User: The target is prefoldin subunit alpha from the TACK group: MGEDRLSKLVLEQRNITQLMENVYNEIITLQNSVEERRRALQFLEMFSELNKDLEVLFPIGGGLYLKANIPNQKSIFSNVGGQIFLDKEIEEVIPQIKTSLEKLNKLLEERRQLLNSLKTRYDEISAELTEIYFKASGRKK

The starting design is a 66-residue minibinder: SKAAMEKFAKEYDENGSGTFKDEDGNVLSQEEQEAAAALVKNPKLRAKAQRQLQALKNLGILPISV

Modelled complex:
């Protein structure tokens, strides 16, 4: 019956819309995760090449800064969750970040492909619903 | 200003490191530091200085030296 087809299409479009929203939010989260790791990697590569302490201006707000010294060191603390910090060698962390970036970028691409497929299906349903409504509004037969 | 930028570039060309301070002890702004790095004559060292500044800029860190 046409009512069964119409109600099936409407339900499918609602489910696709909800899934598209969820996938879109995953993409945003993954993009942020990639950029955080990219910035950290660039810093660690620069920092690992330094032969001296790094002196910086540390912002405390209100346009105010303290001189701060970052010691030249071979290790870094990694937050592994729950504010638990593990001491790790920078030489080990660099390839780990690179591997994580590779995995995140692969997942990000998979999510983008899924979003495109959902959009295509959404557009197909929208076109079919428009055809049904157009026939219903102008229907003589 | 310009003299401080040229001083940095000369230090970096000679030593592979440099300080972002003018003769009064003022720390160069981020824009002034970028201009100073661009004045490094050795292309390999210039690229290194620019990568260092970009890495720090990405984290919102203003160095006194690199």

Where do they meet?

Reply: The binder's third helix lies against a target helix bearing R39, Q42, F43 and M46. Its C-terminal tail follows a target strand, where binder L62 and I64 form backbone hydrogen bonds with target L57 and E55, respectively. All structures and effects on binding described here are computed, not measured.

User: The first round is S65W, in the tail. What happens?

Reply: It comes out behind in the prediction, so the starting design remains the running best. Serine hydrogen-bonds to target K52, whereas tryptophan rests against target K52 and E55. Binder L62 also gains contact with target L57, but the added packing apparently fails to repay the lost polar bond.

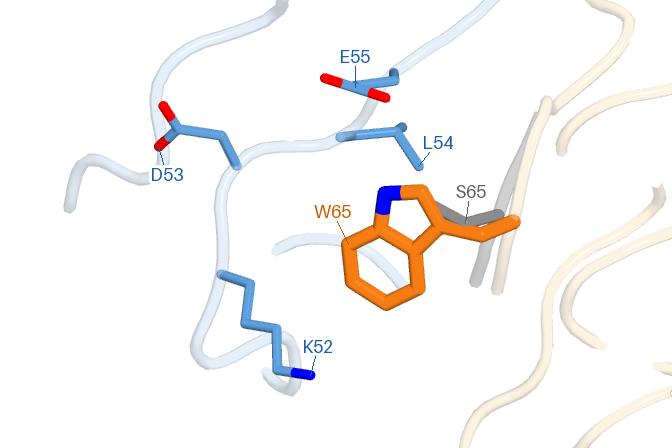
S65W beside target K52, D53, L54 and E55, with the old side chain gray, the new one orange and target residues blue. Dashes in these pictures mark polar contacts in a single prediction; the text counts only contacts that most of the models share.

User: What about the loop replacements S17N and L62F?

Reply: They are expected to hurt badly and are dropped. Binder S17 only grazes target K52, while L62 pairs with the target strand. The variant cannot be placed reliably on the target, so there are no new contacts to show which replacement is responsible.

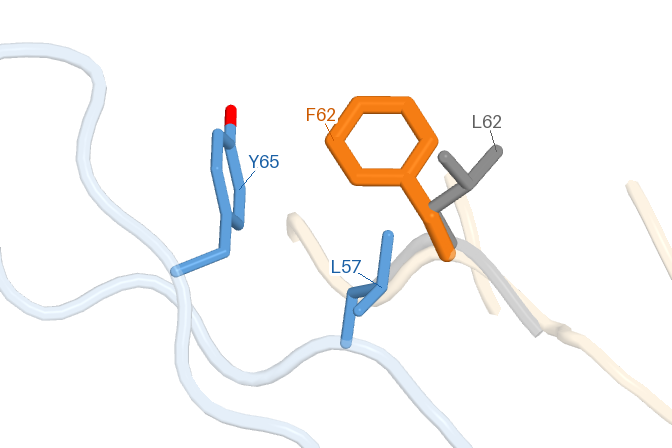
L62F with target L57 and Y65.

User: And L56R in the third helix, with I64M in the tail?

Reply: This pair falls far behind in the prediction. In the running best, L56 touches target F43 and M46, and I64 lies against target E55, V56, L57 and K67. The variant's binding arrangement is uncertain. A charged arginine in a greasy patch is a plausible cause, though it is not tested alone.

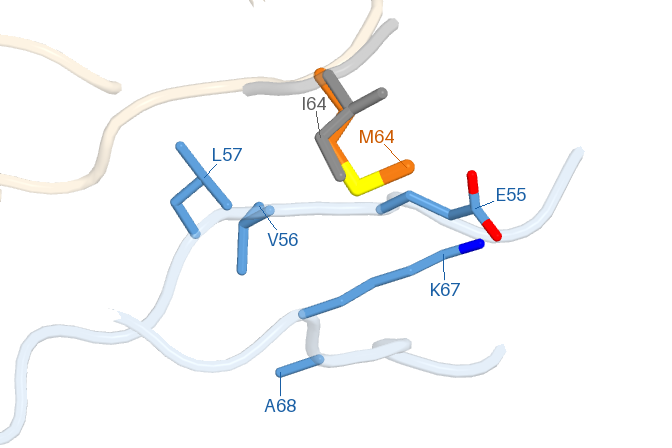
I64M laid onto the earlier design's pose, near target E55, V56, L57 and K67.

User: How do L56F and S65N fare?

Reply: They come out ahead in the prediction, and both enter the running best. Phenylalanine keeps the contacts with target F43 and M46 and also reaches target L54. Asparagine trades serine's bond to target K52 for hydrogen bonds to the backbone of target D53 and E55, and touches L54 too. Elsewhere, binder S17 bonds to target K52, binder A55 meets target F43, and binder L62 settles against target L57.

The ring probably fills the hydrophobic patch better while the amide secures the tail, but the credit cannot be divided.

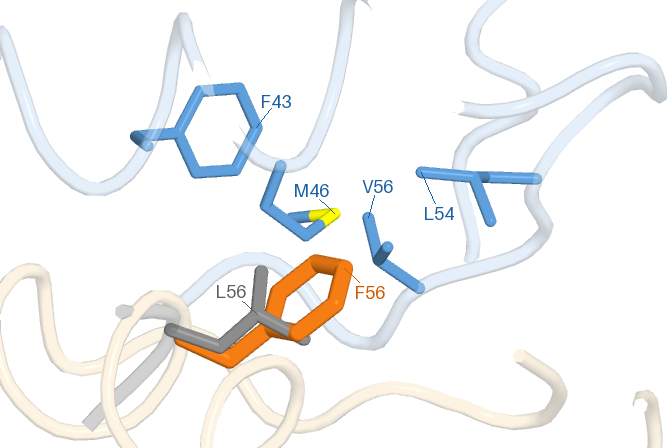
L56F among target F43, M46, L54 and V56.

User: What does I61Q do, just past the third helix?

Reply: By the model, it makes binding much less likely, so I61 stays. Isoleucine sits against target V56, while glutamine only brushes target L57 and P59, and binder L62 loses its packing against target L57. This suggests that a nonpolar side chain here also helps seat its neighbor.

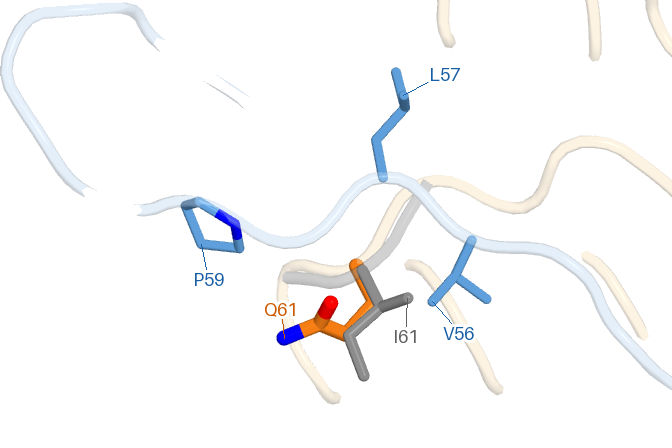
I61Q near target V56, L57 and P59.

User: Suppose S17N is combined with I64H?

Reply: The prediction puts that far behind the running best. Binder S17 bonds to target K52 and I64 covers the strand around target V56 and L57, but the variant has no dependable placement. The more polar histidine may suit that surface poorly, although S17N could contribute.

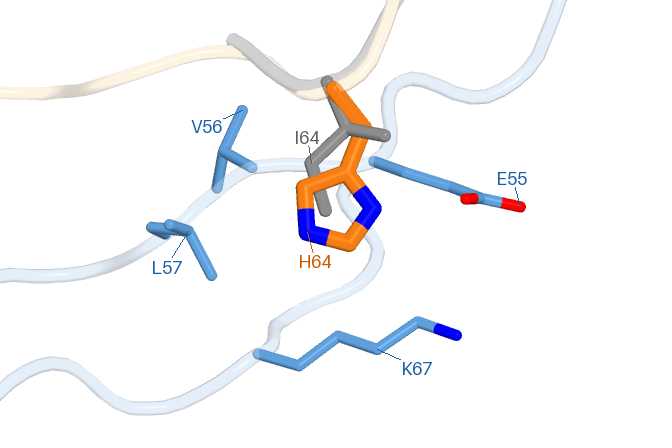
I64H with target E55, V56, L57 and K67.

User: What about Q54Y and A55M in the third helix?

Reply: Together they are expected to hurt, and neither is kept. Binder Q54 skims target Q42, and tyrosine finds no lasting partner. Binder A55 touches target Q42, F43 and M46, while methionine misses F43. Binder F56 also loses target F43, and N58 loses its hydrogen bond to target Q42, though I61 gains target F58. The longer side chain at 55 may nudge the helix out of place.

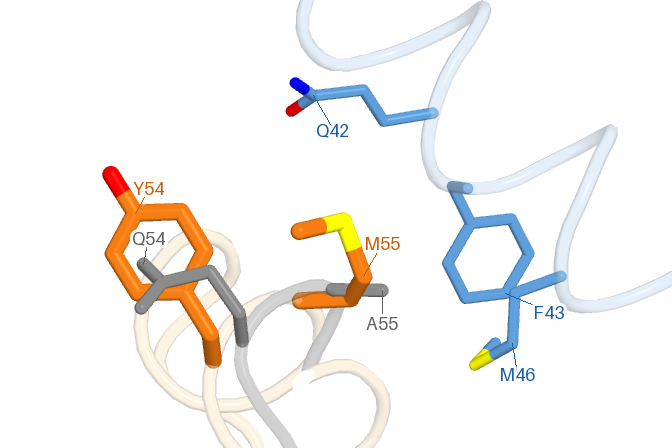
A55M and Q54Y opposite target Q42, F43 and M46.

User: And F56Y alone?

Reply: That design is less likely to bind, by the model, so F56 stays. Tyrosine still touches target F43 and M46 but exchanges target L54 for V56. Its hydroxyl may be awkward to accommodate among these nonpolar side chains.

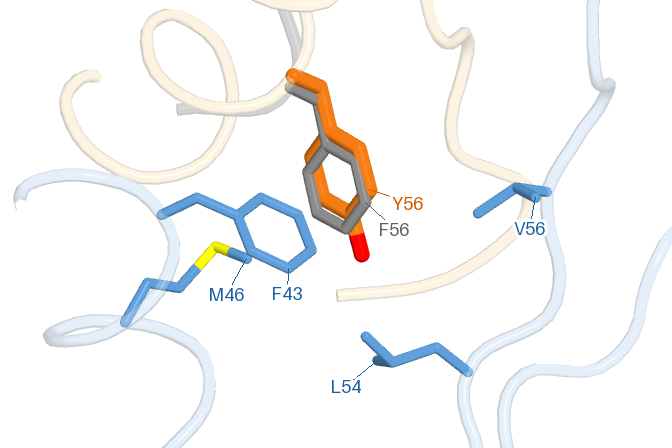
F56Y among target F43, M46, L54 and V56.

User: How does A55W do?

Reply: It lands far behind in the prediction. Tryptophan retains alanine's contacts with target F43 and M46 but not Q42. Its neighbors suffer too: binder F56 loses target F43 and L54, and binder N58 no longer leans on target R39. The helices seem to approach too closely here for a bulky ring.

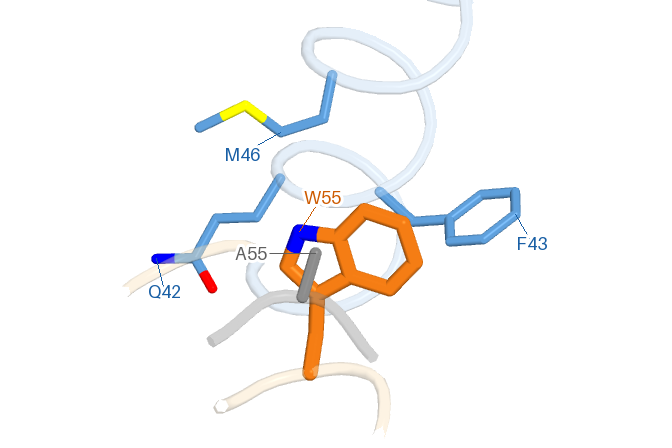
A55W facing target Q42, F43 and M46.

User: What about Q52D, earlier in that helix?

Reply: It comes out about level in the prediction and is not carried forward. Glutamine and aspartate both touch target M46. A salt bridge appears between binder R51 and target E49, but brings no evident net benefit.

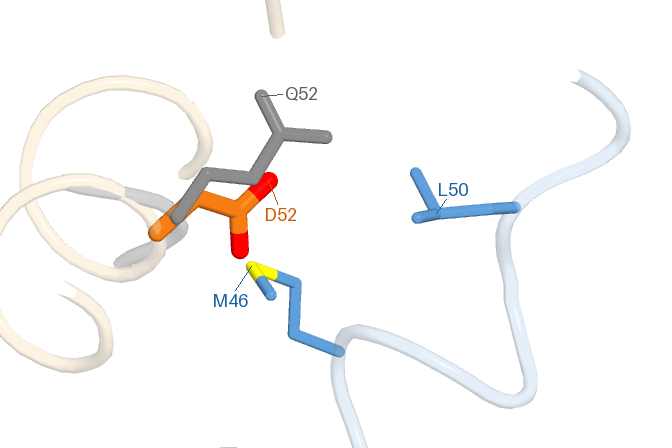
Q52D near target M46 and L50.

User: What happens with S17Y and N65K?

Reply: Binding becomes much less likely, by the model. In the running best, S17 bonds to target K52 and N65 to the backbone of target D53 and E55. No trustworthy arrangement emerges for the variant. Lysine cannot both donate and accept hydrogen bonds as an amide does, which may matter, but so may the bulk of tyrosine.

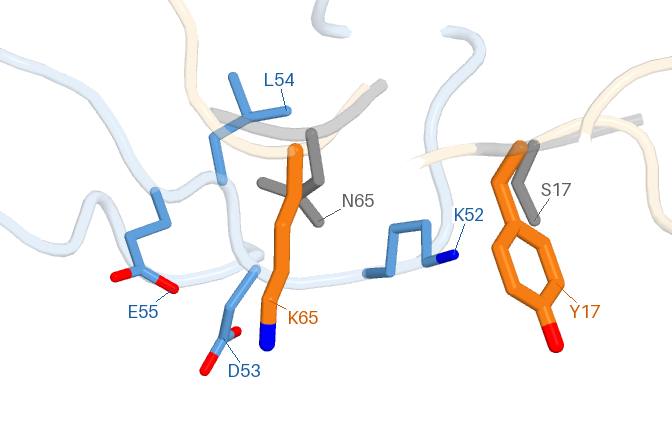
N65K and S17Y with target K52, D53, L54 and E55.

User: And A55M with N65A?

Reply: These are expected to hurt greatly, and the running best stands. The binder's position becomes uncertain, so any explanation rests on the old contacts. Methionine may crowd target Q42, F43 and M46, while alanine lacks the amide that bonds to the target backbone.

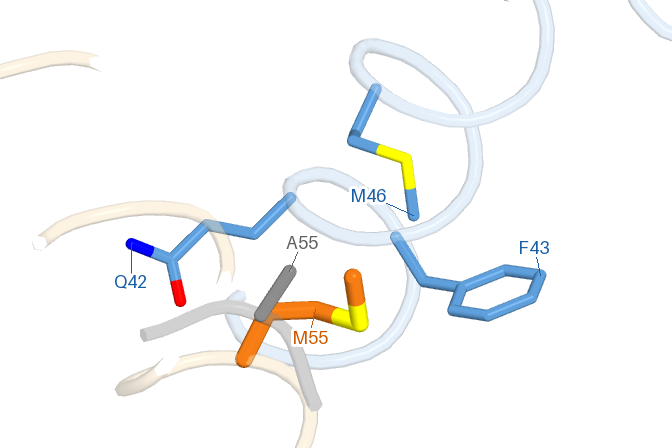
A55M beside target Q42, F43 and M46.

User: How does a round with Q54M and F56Y turn out?

Reply: It finishes far behind in the prediction. Methionine, like glutamine, hardly reaches target Q42, and tyrosine again swaps target L54 for V56. These contacts do not explain why the setback is larger than with F56Y alone.

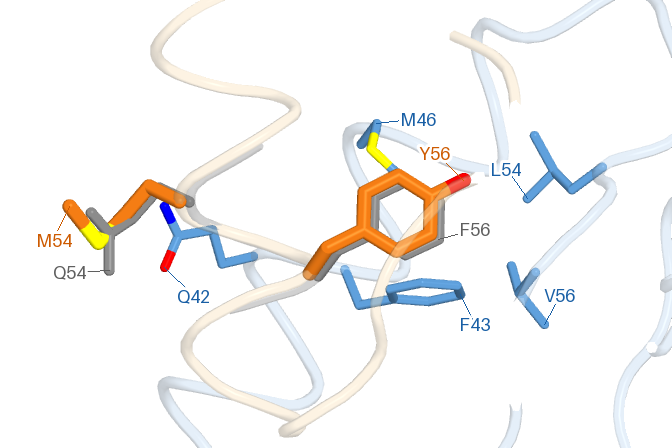
F56Y and Q54M with target Q42, F43, M46, L54 and V56.

User: What if F56Y comes with L62M?

Reply: The model makes that pair less likely to bind, so neither is adopted. Tyrosine touches target F43 and V56, giving up M46 and L54. Methionine preserves leucine's backbone bond and packing with target L57. Tyrosine is the likelier cause, since it also trails on its own.

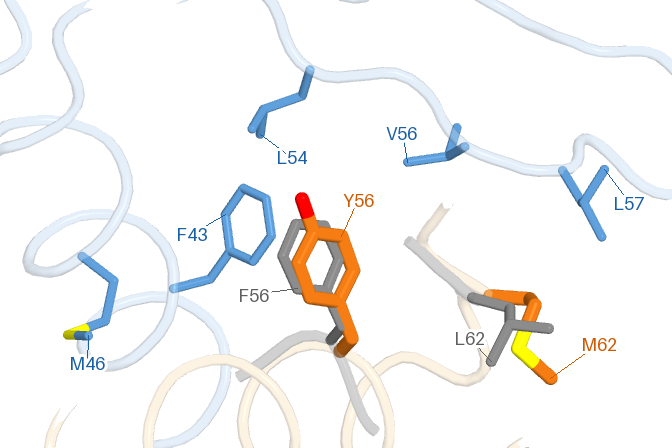
F56Y and L62M with target F43, M46, L54, V56 and L57.

User: What about M5Q in the first helix, with L62I?

Reply: They are expected to help, and both join the running best. Isoleucine keeps the backbone bond and packing with target L57 and adds contact with target Y65, while binder S17 loses its bond to target K52. Binder position 5 has no persistent contact with the target before or after.

Beta-branched side chains favor extended backbones, so isoleucine plausibly suits this strand pairing. Still, an effect of M5Q cannot be excluded.

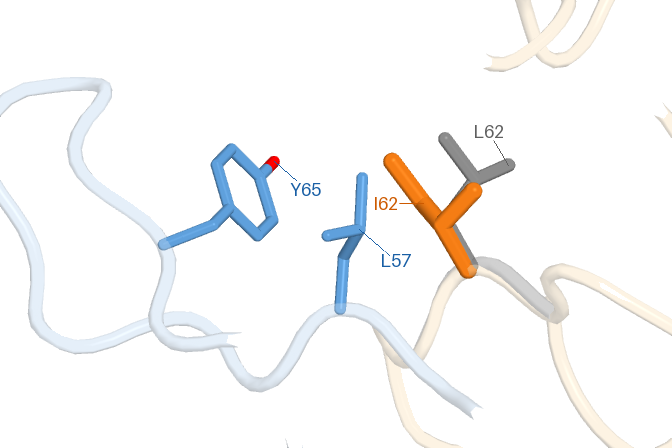
L62I beside target L57 and Y65.

User: How does I64S fare?

Reply: It falls behind the running best in the prediction. Serine keeps the backbone pairing and adds hydrogen bonds to target E55, which also gains a salt bridge with binder K21. However, isoleucine's contacts with target V56, L57 and K67 vanish, and binder A55 loses target F43. Nonpolar coverage seems worth more here than extra polar bonds, which must compete with water.

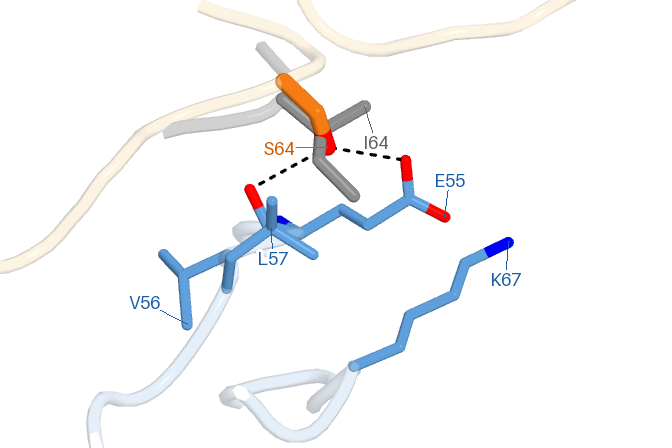
I64S against target E55, V56, L57 and K67.

User: And I64M by itself?

Reply: This replacement is expected to hurt, so I64 remains. Methionine makes the same backbone bond and touches the same target residues, E55, V56, L57 and K67, so the contacts offer no explanation. Its flexible, unbranched chain may simply support the strand less well.

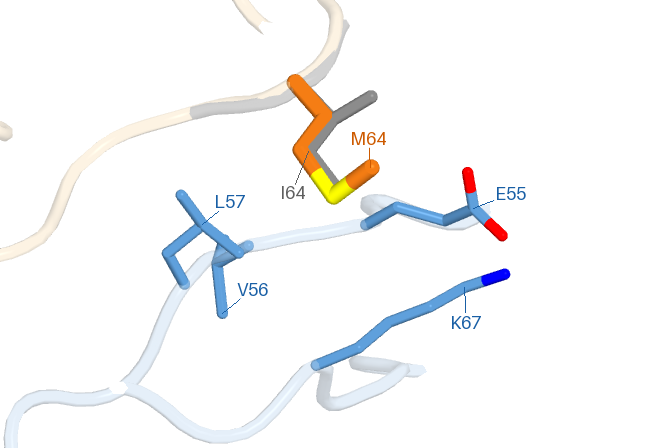
I64M against target E55, V56, L57 and K67.

User: What do A55W and F56M do together?

Reply: They leave the design far less likely to bind, by the model, and are discarded. Tryptophan touches target Q42, F43 and M46, as alanine does, but methionine keeps only target L54, losing phenylalanine's hold on F43 and M46. Binder N58 loses its bond to target Q42, and N65 its contact with target L54. Bulk at 55 may again be displacing its neighbors.

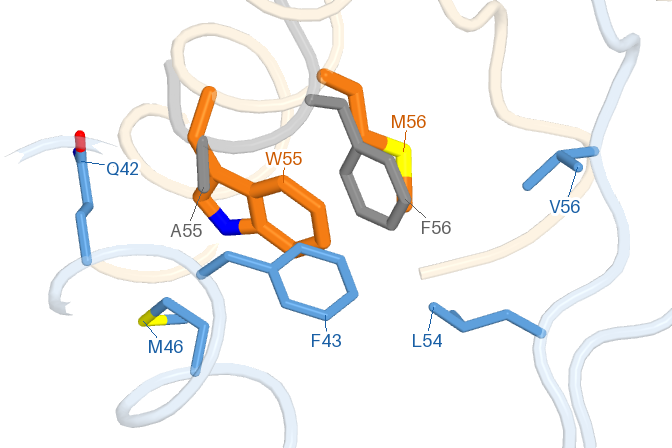
A55W and F56M with target Q42, F43, M46, L54 and V56.

User: What about L59F, at the end of the third helix?

Reply: It comes out ahead in the prediction and becomes the running best. Leucine at this stage touches only target F43, whereas phenylalanine also reaches target R39, a contact leucine has in the starting design. A broad, flat ring can lie against both an aromatic neighbor and arginine's long side chain, which probably explains the gain.

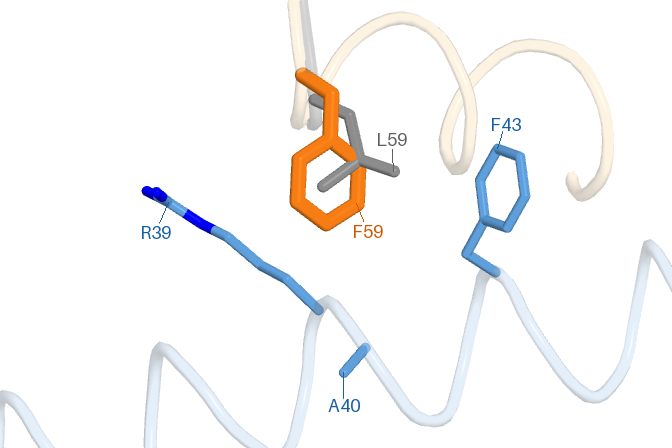
L59F beside target R39, A40 and F43.

User: Which design is best overall?

Reply: The one carrying M5Q, L56F, L59F, L62I and S65N, which is far ahead of the start in the prediction and has a confidently modelled interface.

Its sequence is: SKAAQEKFAKEYDENGSGTFKDEDGNVLSQEEQEAAAALVKNPKLRAKAQRQLQAFKNFGIIPINV

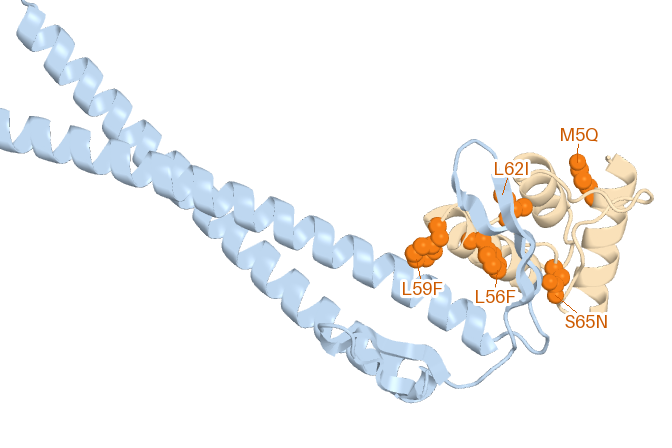
The whole final complex, with the target pale blue, the binder pale orange and side chains that differ from the start as orange spheres.

User: What does this target want from a binder?

Reply: The predictions favor a close-fitting helix followed by a tail that pairs with the target strand. On the helix, they favor phenylalanine at 56 against target F43, M46 and L54, phenylalanine at 59 against target R39 and F43, and a small alanine at 55. Binder N58 bonds to target Q42, though no alternative is tested.

In the tail, they favor branched hydrophobic side chains: I61 on target V56, I62 on target L57 and Y65, and I64 across target E55, V56, L57 and K67. Asparagine at 65 supplies hydrogen bonds to the target backbone, although both it and I62 arrive in paired replacements.

They disfavor bulk at binder position 55, tyrosine and probably charge at 56, polar residues at 61 or 64, methionine at 64 and tryptophan at 65. Extra hydrogen bonds or salt bridges are not expected to help when they cost hydrophobic packing.